The binder covered an edge of dynein axonemal light chain 1 made of a short exposed strand, its flanking loops and a neighbouring helical patch of hydrophobic and aromatic side chains.

Target sequence: MGDTLEELWISYNLIEKLKGINYFKKLKVLYMSNNLVNDWDEFMRLADLPLLADLAFVGNPLQEKCAPQSKWIQEVSKRLPDLKKVDGKMVTKAAEEE

Starting 77-residue minibinder: SKEIMKDIAERLLKAYEEPDFNLPEVIEEIAKKYPGVKKMIIIYDSKSGEIYAVILMDGVISFIKASKDGKDIEIRN

Predicted complex (target, then binder):
């Protein structure tokens, strides 16, 4: 399979939909800040990425509805608990259990 | 190779011509055709209509600049 992709930077790309993203089973880093993703149903497609650890999503309409940043990170961590970094901030399952 | 990077650039240009394209699906198609891609950066400048991409494939970094208006593709390794 052609699923070797580990790092994808697609910020500023007018992305509204994440259909197809689940193909990248080895993806560890996804930077997609400043796109047009607007709802949690599209966001939750990222849950199909078993190795995803570092996400940048700031500047999407969905994130802006969840300002301030602390609320946004809380909402993301709740839905994607295996992430280690969200928009430049470290979050982990181990850190949350402290 | 230069031929692979040119194909990738053409696929990206074609995708951005469609008003409701899905970039993740286009990247999926590229990844299926070229299994050695490990890292990809794609930046679209909506003011100029230019696409910039950086592709790490088989240990080689390639730089792509593509313009939808001029259909110009520049590739550097």
């Amino acid at each position: 399979m052609g699923d070797t992709l580990e790092e994808l930077w697609i910020s500023y790309n007018l992305i509204e939909k994440l259909k197809g993203i689940n193909y990248f089973k080895k993806l560890k880093v996804l930077y997609m800040s400043n796109n047009l993703v607007n709802d949690w149903d599209e966001f939750m497609r990222l849950a199909d990425l078993p190795l995803l650890a570092d996400l940048a999503f700031v500047g999407n309409p969905l994130q802006e509805k969840c300002a301030p940043q602390s609320k946004w990170i809380q909402e993301v961590s709740k839905r994607l608990p295996d992430l280690k970094k969200v928009d430049g901030k470290m979050v982990t399952k181990a850190a949350e259990e402290e | 190779s230069k031929e692979i990077m040119k194909d990738i650039a053409e696929r990206l240009l074609k995708a951005y011509e469609e008003p409701d394209f899905n970039l993740p699906e286009v990247i999926e198609e590229i990844a299926k055709k070229y299994p050695g891609v490990k890292k990809m950066i794609i930046i679209y400048d909506s003011k100029s209509g230019e696409i910039y991409a950086v592709i790490l494939m088989d240990g080689v970094i390639s730089f792509i600049k593509a313009s939808k208006d001029g259909k110009d593709i520049e590739i550097r390794n």

All structures and binding effects described here were computed, never measured. The binder's first strand paired with the target's Glu6 to Trp9, while its second helix lay across target residues including Leu8, Ile15, Tyr23 and Phe24. Each mutant was built on and compared with the reference, the best design up to that point, initially the starting one.

As a result of phenylalanine in place of Ile42, predicted affinity decreased. From the binder's first strand, Ile42 had made backbone hydrogen bonds to target Trp9 and Asn13 and rested against target Ile10. The mutant could not be placed reliably on the target, perhaps because the ring was too bulky for this site.

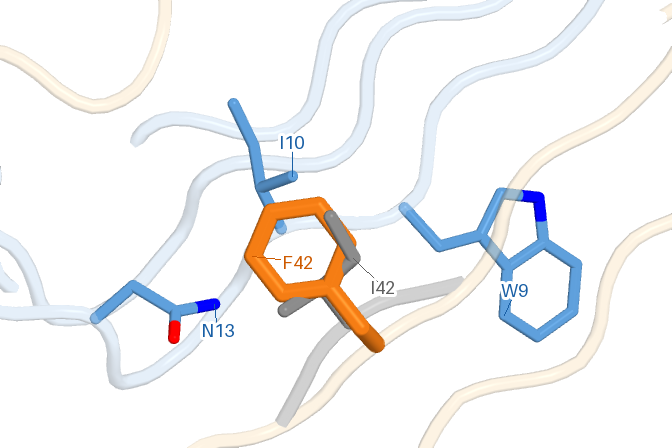
Phenylalanine (orange) in place of Ile42 (gray), with target Trp9, Ile10 and Asn13 in blue. Only one of the repeated predictions is pictured each time, with dashes for its possible hydrogen bonds; the description keeps to bonds found in a majority of the models.

The mutant with proline in place of Ile27 had a looser predicted grip than the reference. Ile27 had reached from the second helix to target Leu8 and Phe24. No dependable bound arrangement emerged, plausibly because proline, lacking an amide hydrogen, disrupted the helix.

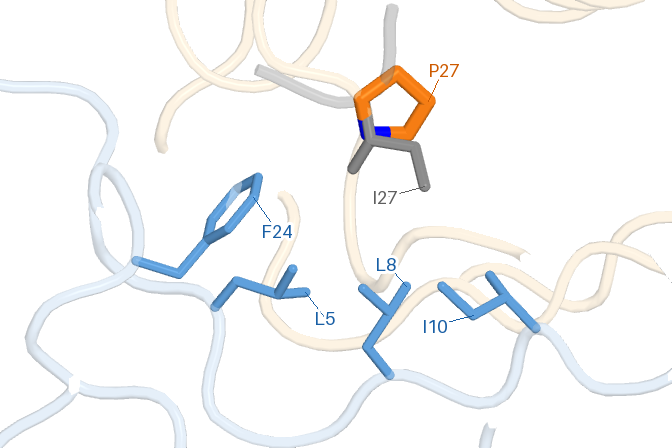
Proline in place of Ile27, overlaid on the earlier pose, with target Leu5, Leu8, Ile10 and Phe24.

With lysine in place of Ile41, the binder was expected to bind far more tightly, and this mutant became the reference. Both side chains extended from the first strand to lie against target Trp9. Lysine can lay its methylenes along an indole and offer the ring a positive charge, a possible explanation that the unchanged contact could not establish.

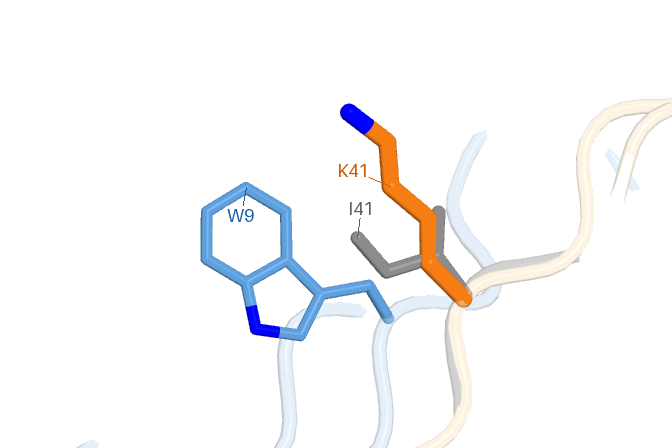
Lysine in place of Ile41, beside target Trp9.

With arginine in place of Glu28, the binder's computed affinity for the target fell. Either residue on the second helix leaned on target Tyr23. However, binder Ala31 lost its contact with that ring, and binder Asn22 its hydrogen bond to the backbone of target Lys19, suggesting that the large guanidinium group nudged the helix.

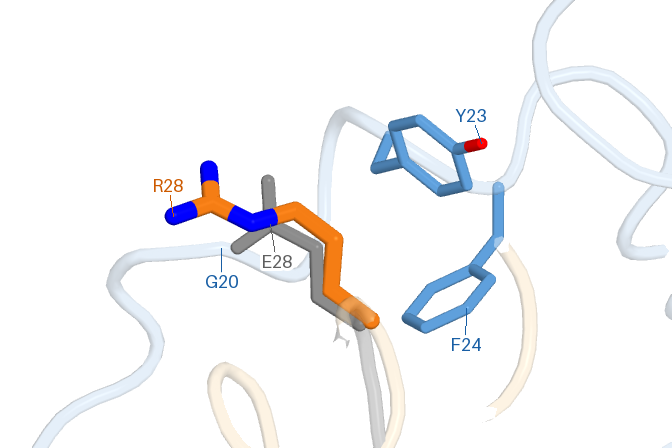
Arginine in place of Glu28, with target Gly20, Tyr23 and Phe24.

Engineered into the reference, isoleucine in place of Val37 and aspartate in place of Lys41 loosened predicted binding. Loop position 37 kept its backbone hydrogen bonds to target Thr4 and Leu5, and Asp41 still met target Trp9. Binder Lys39 and Tyr44 gained contacts with target Trp9 and Asn13, but binder Met40 and Ile42 came away from target Leu8 and Ile10. That lost hydrophobic packing may have mattered, though neither swap could be blamed separately.

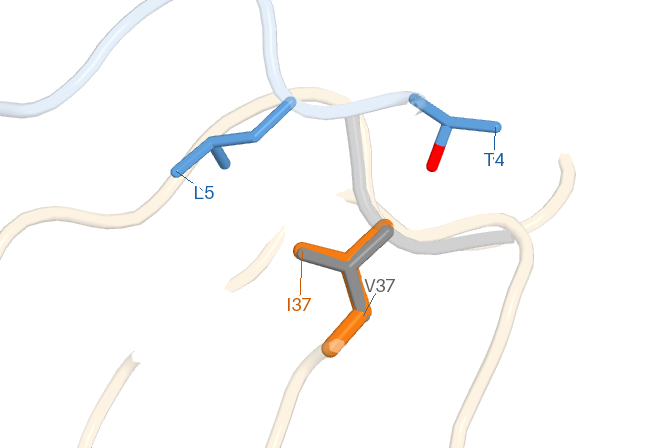
Isoleucine in place of Val37, with target Thr4 and Leu5.

After alanine was put in place of Glu28, predicted affinity held, and the reference kept its glutamate. The small helix residue still touched target Tyr23 and also met target Phe24, so the carboxylate appeared dispensable.

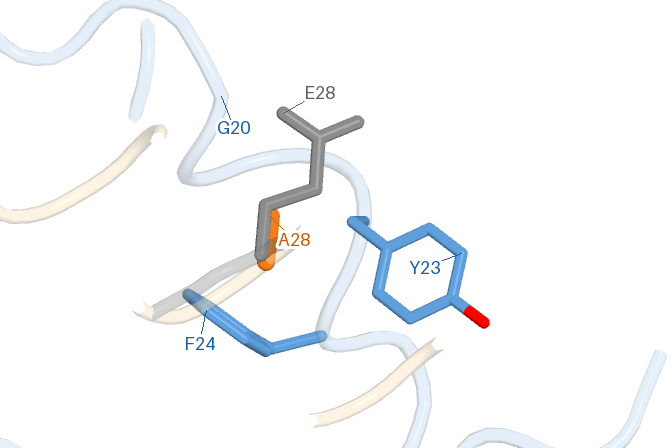
Alanine in place of Glu28, with target Gly20, Tyr23 and Phe24.

The modelled grip of the mutant with threonine in place of Lys41 was far looser than before. Threonine still contacted target Trp9, but binder Ile42 left target Ile10, and a new salt bridge from binder Lys38 to target Glu6 did not compensate. Like the original isoleucine, threonine is uncharged and beta-branched, which suggested that lysine's reach or charge mattered more than merely touching the ring.

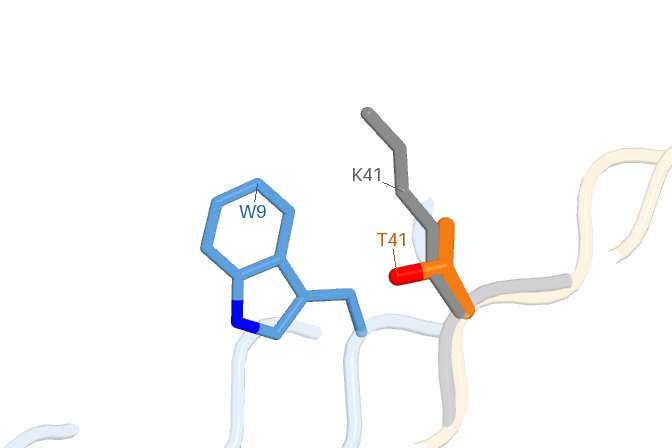
Threonine in place of Lys41, beside target Trp9.

With isoleucine in place of Val37 and asparagine in place of Asp58, the binder was expected to bind more tightly, and both loop swaps were carried forward. Ile37 made valine's backbone hydrogen bonds to target Thr4 and Leu5, position 58 had no lasting target contact in either form, and binder Ala31 lost its packing against target Tyr23. The contacts neither explained the gain nor showed which swap supplied it.

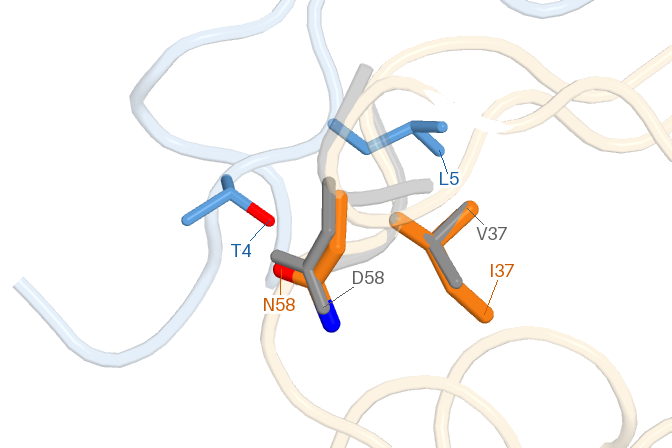
Isoleucine in place of Val37 and asparagine in place of Asp58, with target Thr4 and Leu5.

With phenylalanine in place of Tyr44, computed affinity stayed about where it was, and the swap was not kept. Both rings, on the first strand, only grazed target Tyr12 and Asn13, so the hydroxyl probably contributed little.

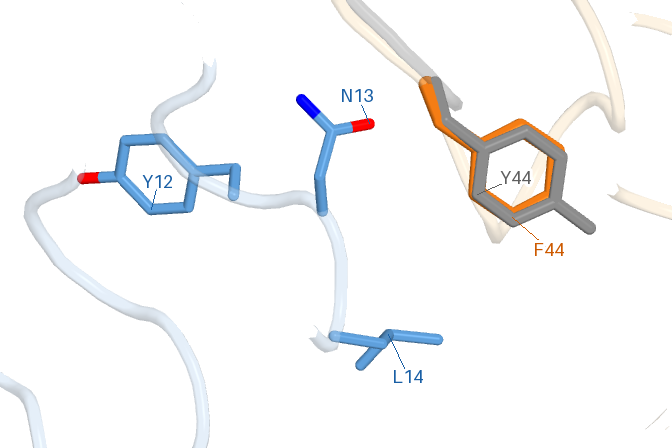
Phenylalanine in place of Tyr44, with target Tyr12, Asn13 and Leu14.

Built into the reference, tryptophan in place of Ala31 and leucine in place of Lys41 greatly loosened predicted binding. Ala31 of the second helix had brushed target Asp3, Tyr23 and Phe24, and Lys41 had lain against target Trp9. The mutant gave no trustworthy complex, which could have reflected crowding by the new tryptophan, loss of the lysine, or both.

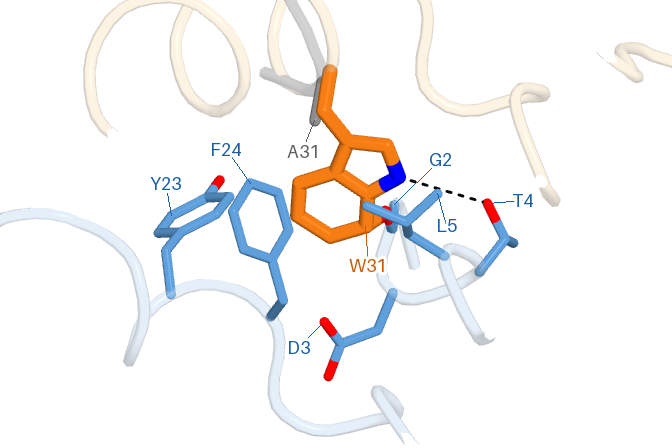
Tryptophan in place of Ala31, with target residues including Asp3, Tyr23 and Phe24.

As a result of glutamate in place of Tyr16 and serine in place of Ile27, modelled affinity decreased. The first helix lost the hydrogen bond from Tyr16 to target Asn13, and the small, polar Ser27 reached target Phe24 but no longer Leu8. Binder Ile42 also parted from target Ile10. These losses together apparently outweighed new contacts from binder Lys38, Met40 and Tyr44 to target Glu6, Leu5 and Asn13, respectively.

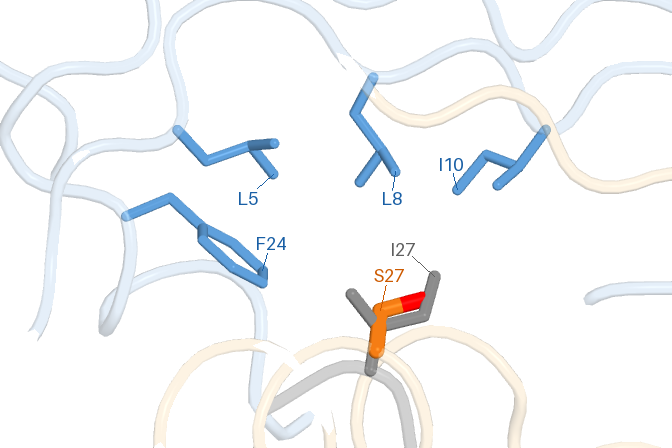
Serine in place of Ile27, with target Leu5, Leu8, Ile10 and Phe24.

The mutant with aspartate in place of Asn22 and phenylalanine in place of Pro24 had a predicted grip much like the reference's and was set aside. On the second helix, Phe24 kept proline's contacts with target Ile15 and Leu18 and added Leu8, Ile10, Ile21 and the target's own Phe24. Meanwhile target Lys19 lost its hydrogen bond from binder loop position 22 and its salt bridge with binder Glu25. The hydrophobic gains and polar losses may have cancelled.

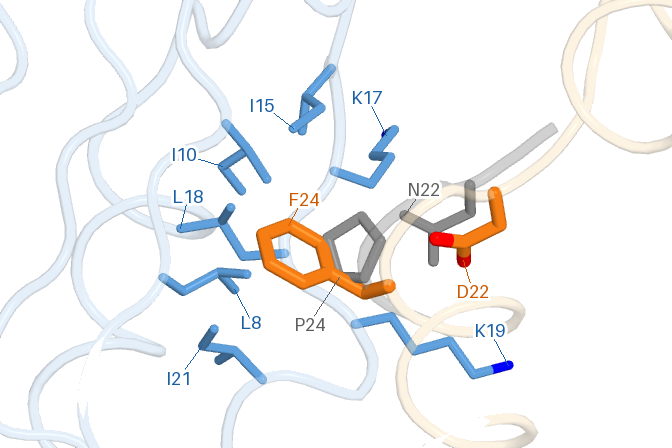
Phenylalanine in place of Pro24 and aspartate in place of Asn22, with target residues including Ile15, Leu18 and Lys19.

With glutamate in place of Ile43, the binder was expected to bind more tightly, and this mutant became the reference. The isoleucine, on the first strand, had made no consistent target contact. Glutamate only skimmed target Asn13, while binder Ile42 stopped packing against target Ile10, so the contacts left the improvement unexplained.

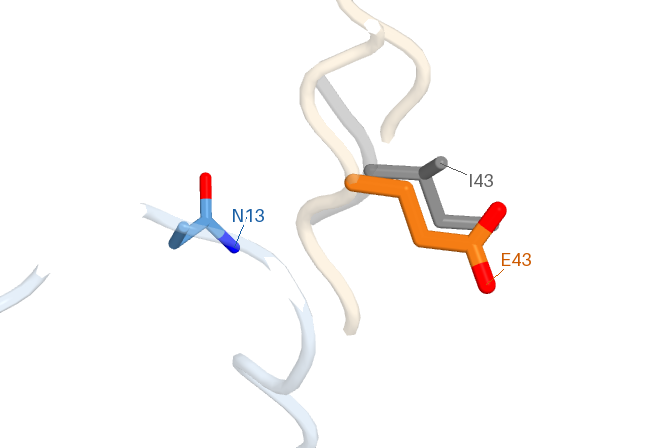
Glutamate in place of Ile43, with target Asn13.

With alanine in place of Ile42, predicted affinity fell. The backbone hydrogen bonds to target Trp9 and Asn13 survived, and no lost contact accounted for the drop. Since phenylalanine had also fared worse, the position seemed to prefer a medium-sized, beta-branched residue, the kind that stabilizes a strand.

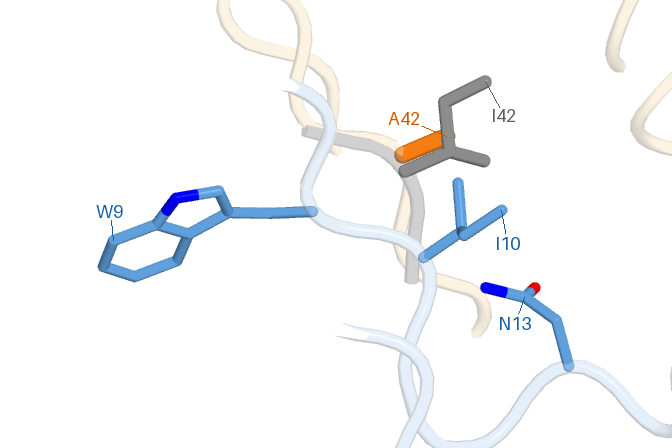
Alanine in place of Ile42, with target Trp9, Ile10 and Asn13.

Introduced into the reference, lysine in place of Glu28 preserved modelled binding and was not retained. Lysine rested against target Tyr23 as glutamate had. With acidic, neutral and basic residues all tolerated here, arginine's earlier setback more likely came from its shape than from its charge.

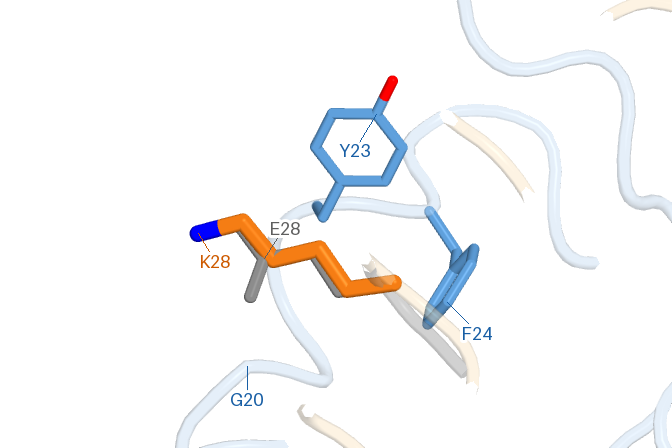
Lysine in place of Glu28, with target Gly20, Tyr23 and Phe24.

When aspartate was put in place of Glu43, computed affinity held, leaving the reference unchanged. The shorter acid gave up the glancing contact with target Asn13. Any advantage over isoleucine therefore seemed to lie in charge or polarity rather than in that contact.

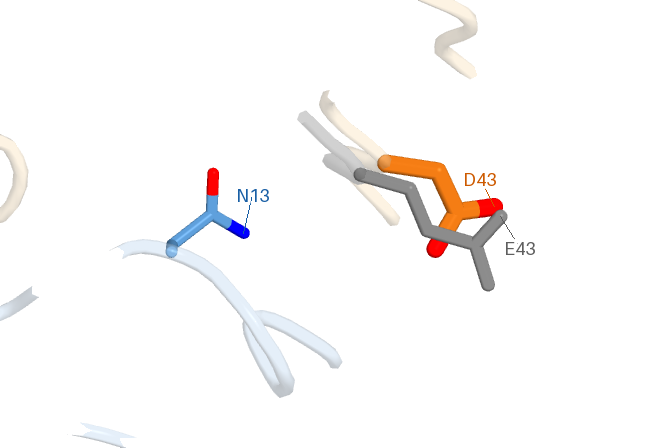
Aspartate in place of Glu43, with target Asn13.

The predicted grip of the mutant with phenylalanine in place of Met40 was hardly tighter or looser than before, and methionine stayed. The strand's backbone remained paired with target Glu7 and Trp9. Position 40 lost its packing against target Leu8 while binder Ile42 regained target Ile10, possibly an even trade.

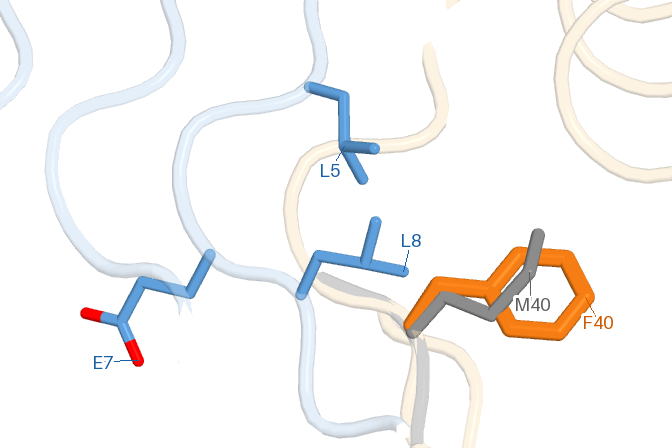
Phenylalanine in place of Met40, with target Leu5, Glu7 and Leu8.

The best design overall carried isoleucine in place of Val37, lysine in place of Ile41, glutamate in place of Ile43 and asparagine in place of Asp58. It was predicted to bind far better than the start, with a confidently modelled interface.

Final sequence: SKEIMKDIAERLLKAYEEPDFNLPEVIEEIAKKYPGIKKMKIEYDSKSGEIYAVILMNGVISFIKASKDGKDIEIRN

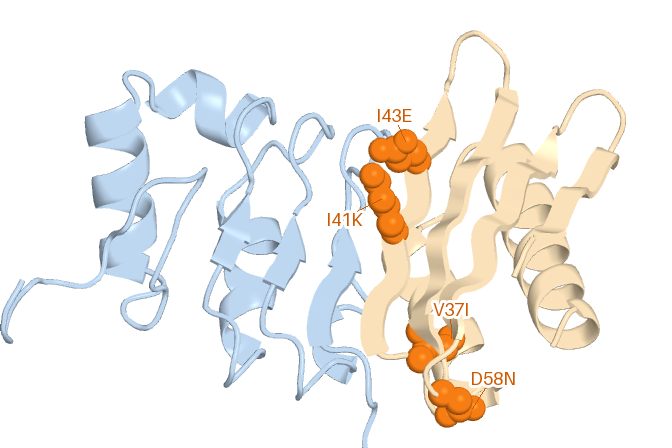
The final complex, with the target pale blue, the binder pale orange and side chains that differ from the start as orange spheres.

The predictions favored a binder whose residues 37 to 42 hydrogen-bonded through their backbone along the target's exposed edge. In that stretch they preferred a long, positive lysine at 41 against target Trp9 and isoleucine at 42, while binder Lys39 formed a salt bridge with target Glu7. They also favored an acid at 43, and Ile37 with Asn58 as a pair. On the second helix, binder Leu23, Pro24 and Ile27 covered the target's hydrophobic patch. Around them, binder Tyr16 bonded to target Asn13, and binder Asn22 and Glu25 to target Lys19. Binder position 28 accepted glutamate, alanine or lysine, and 40 and 44 accepted phenylalanine.

The single swaps that the predictions disfavored were threonine at 41, alanine or phenylalanine at 42, proline at 27 and arginine at 28. Asp41 with Ile37, Trp31 with Leu41, and Glu16 with Ser27 were disfavored as combinations in the binder.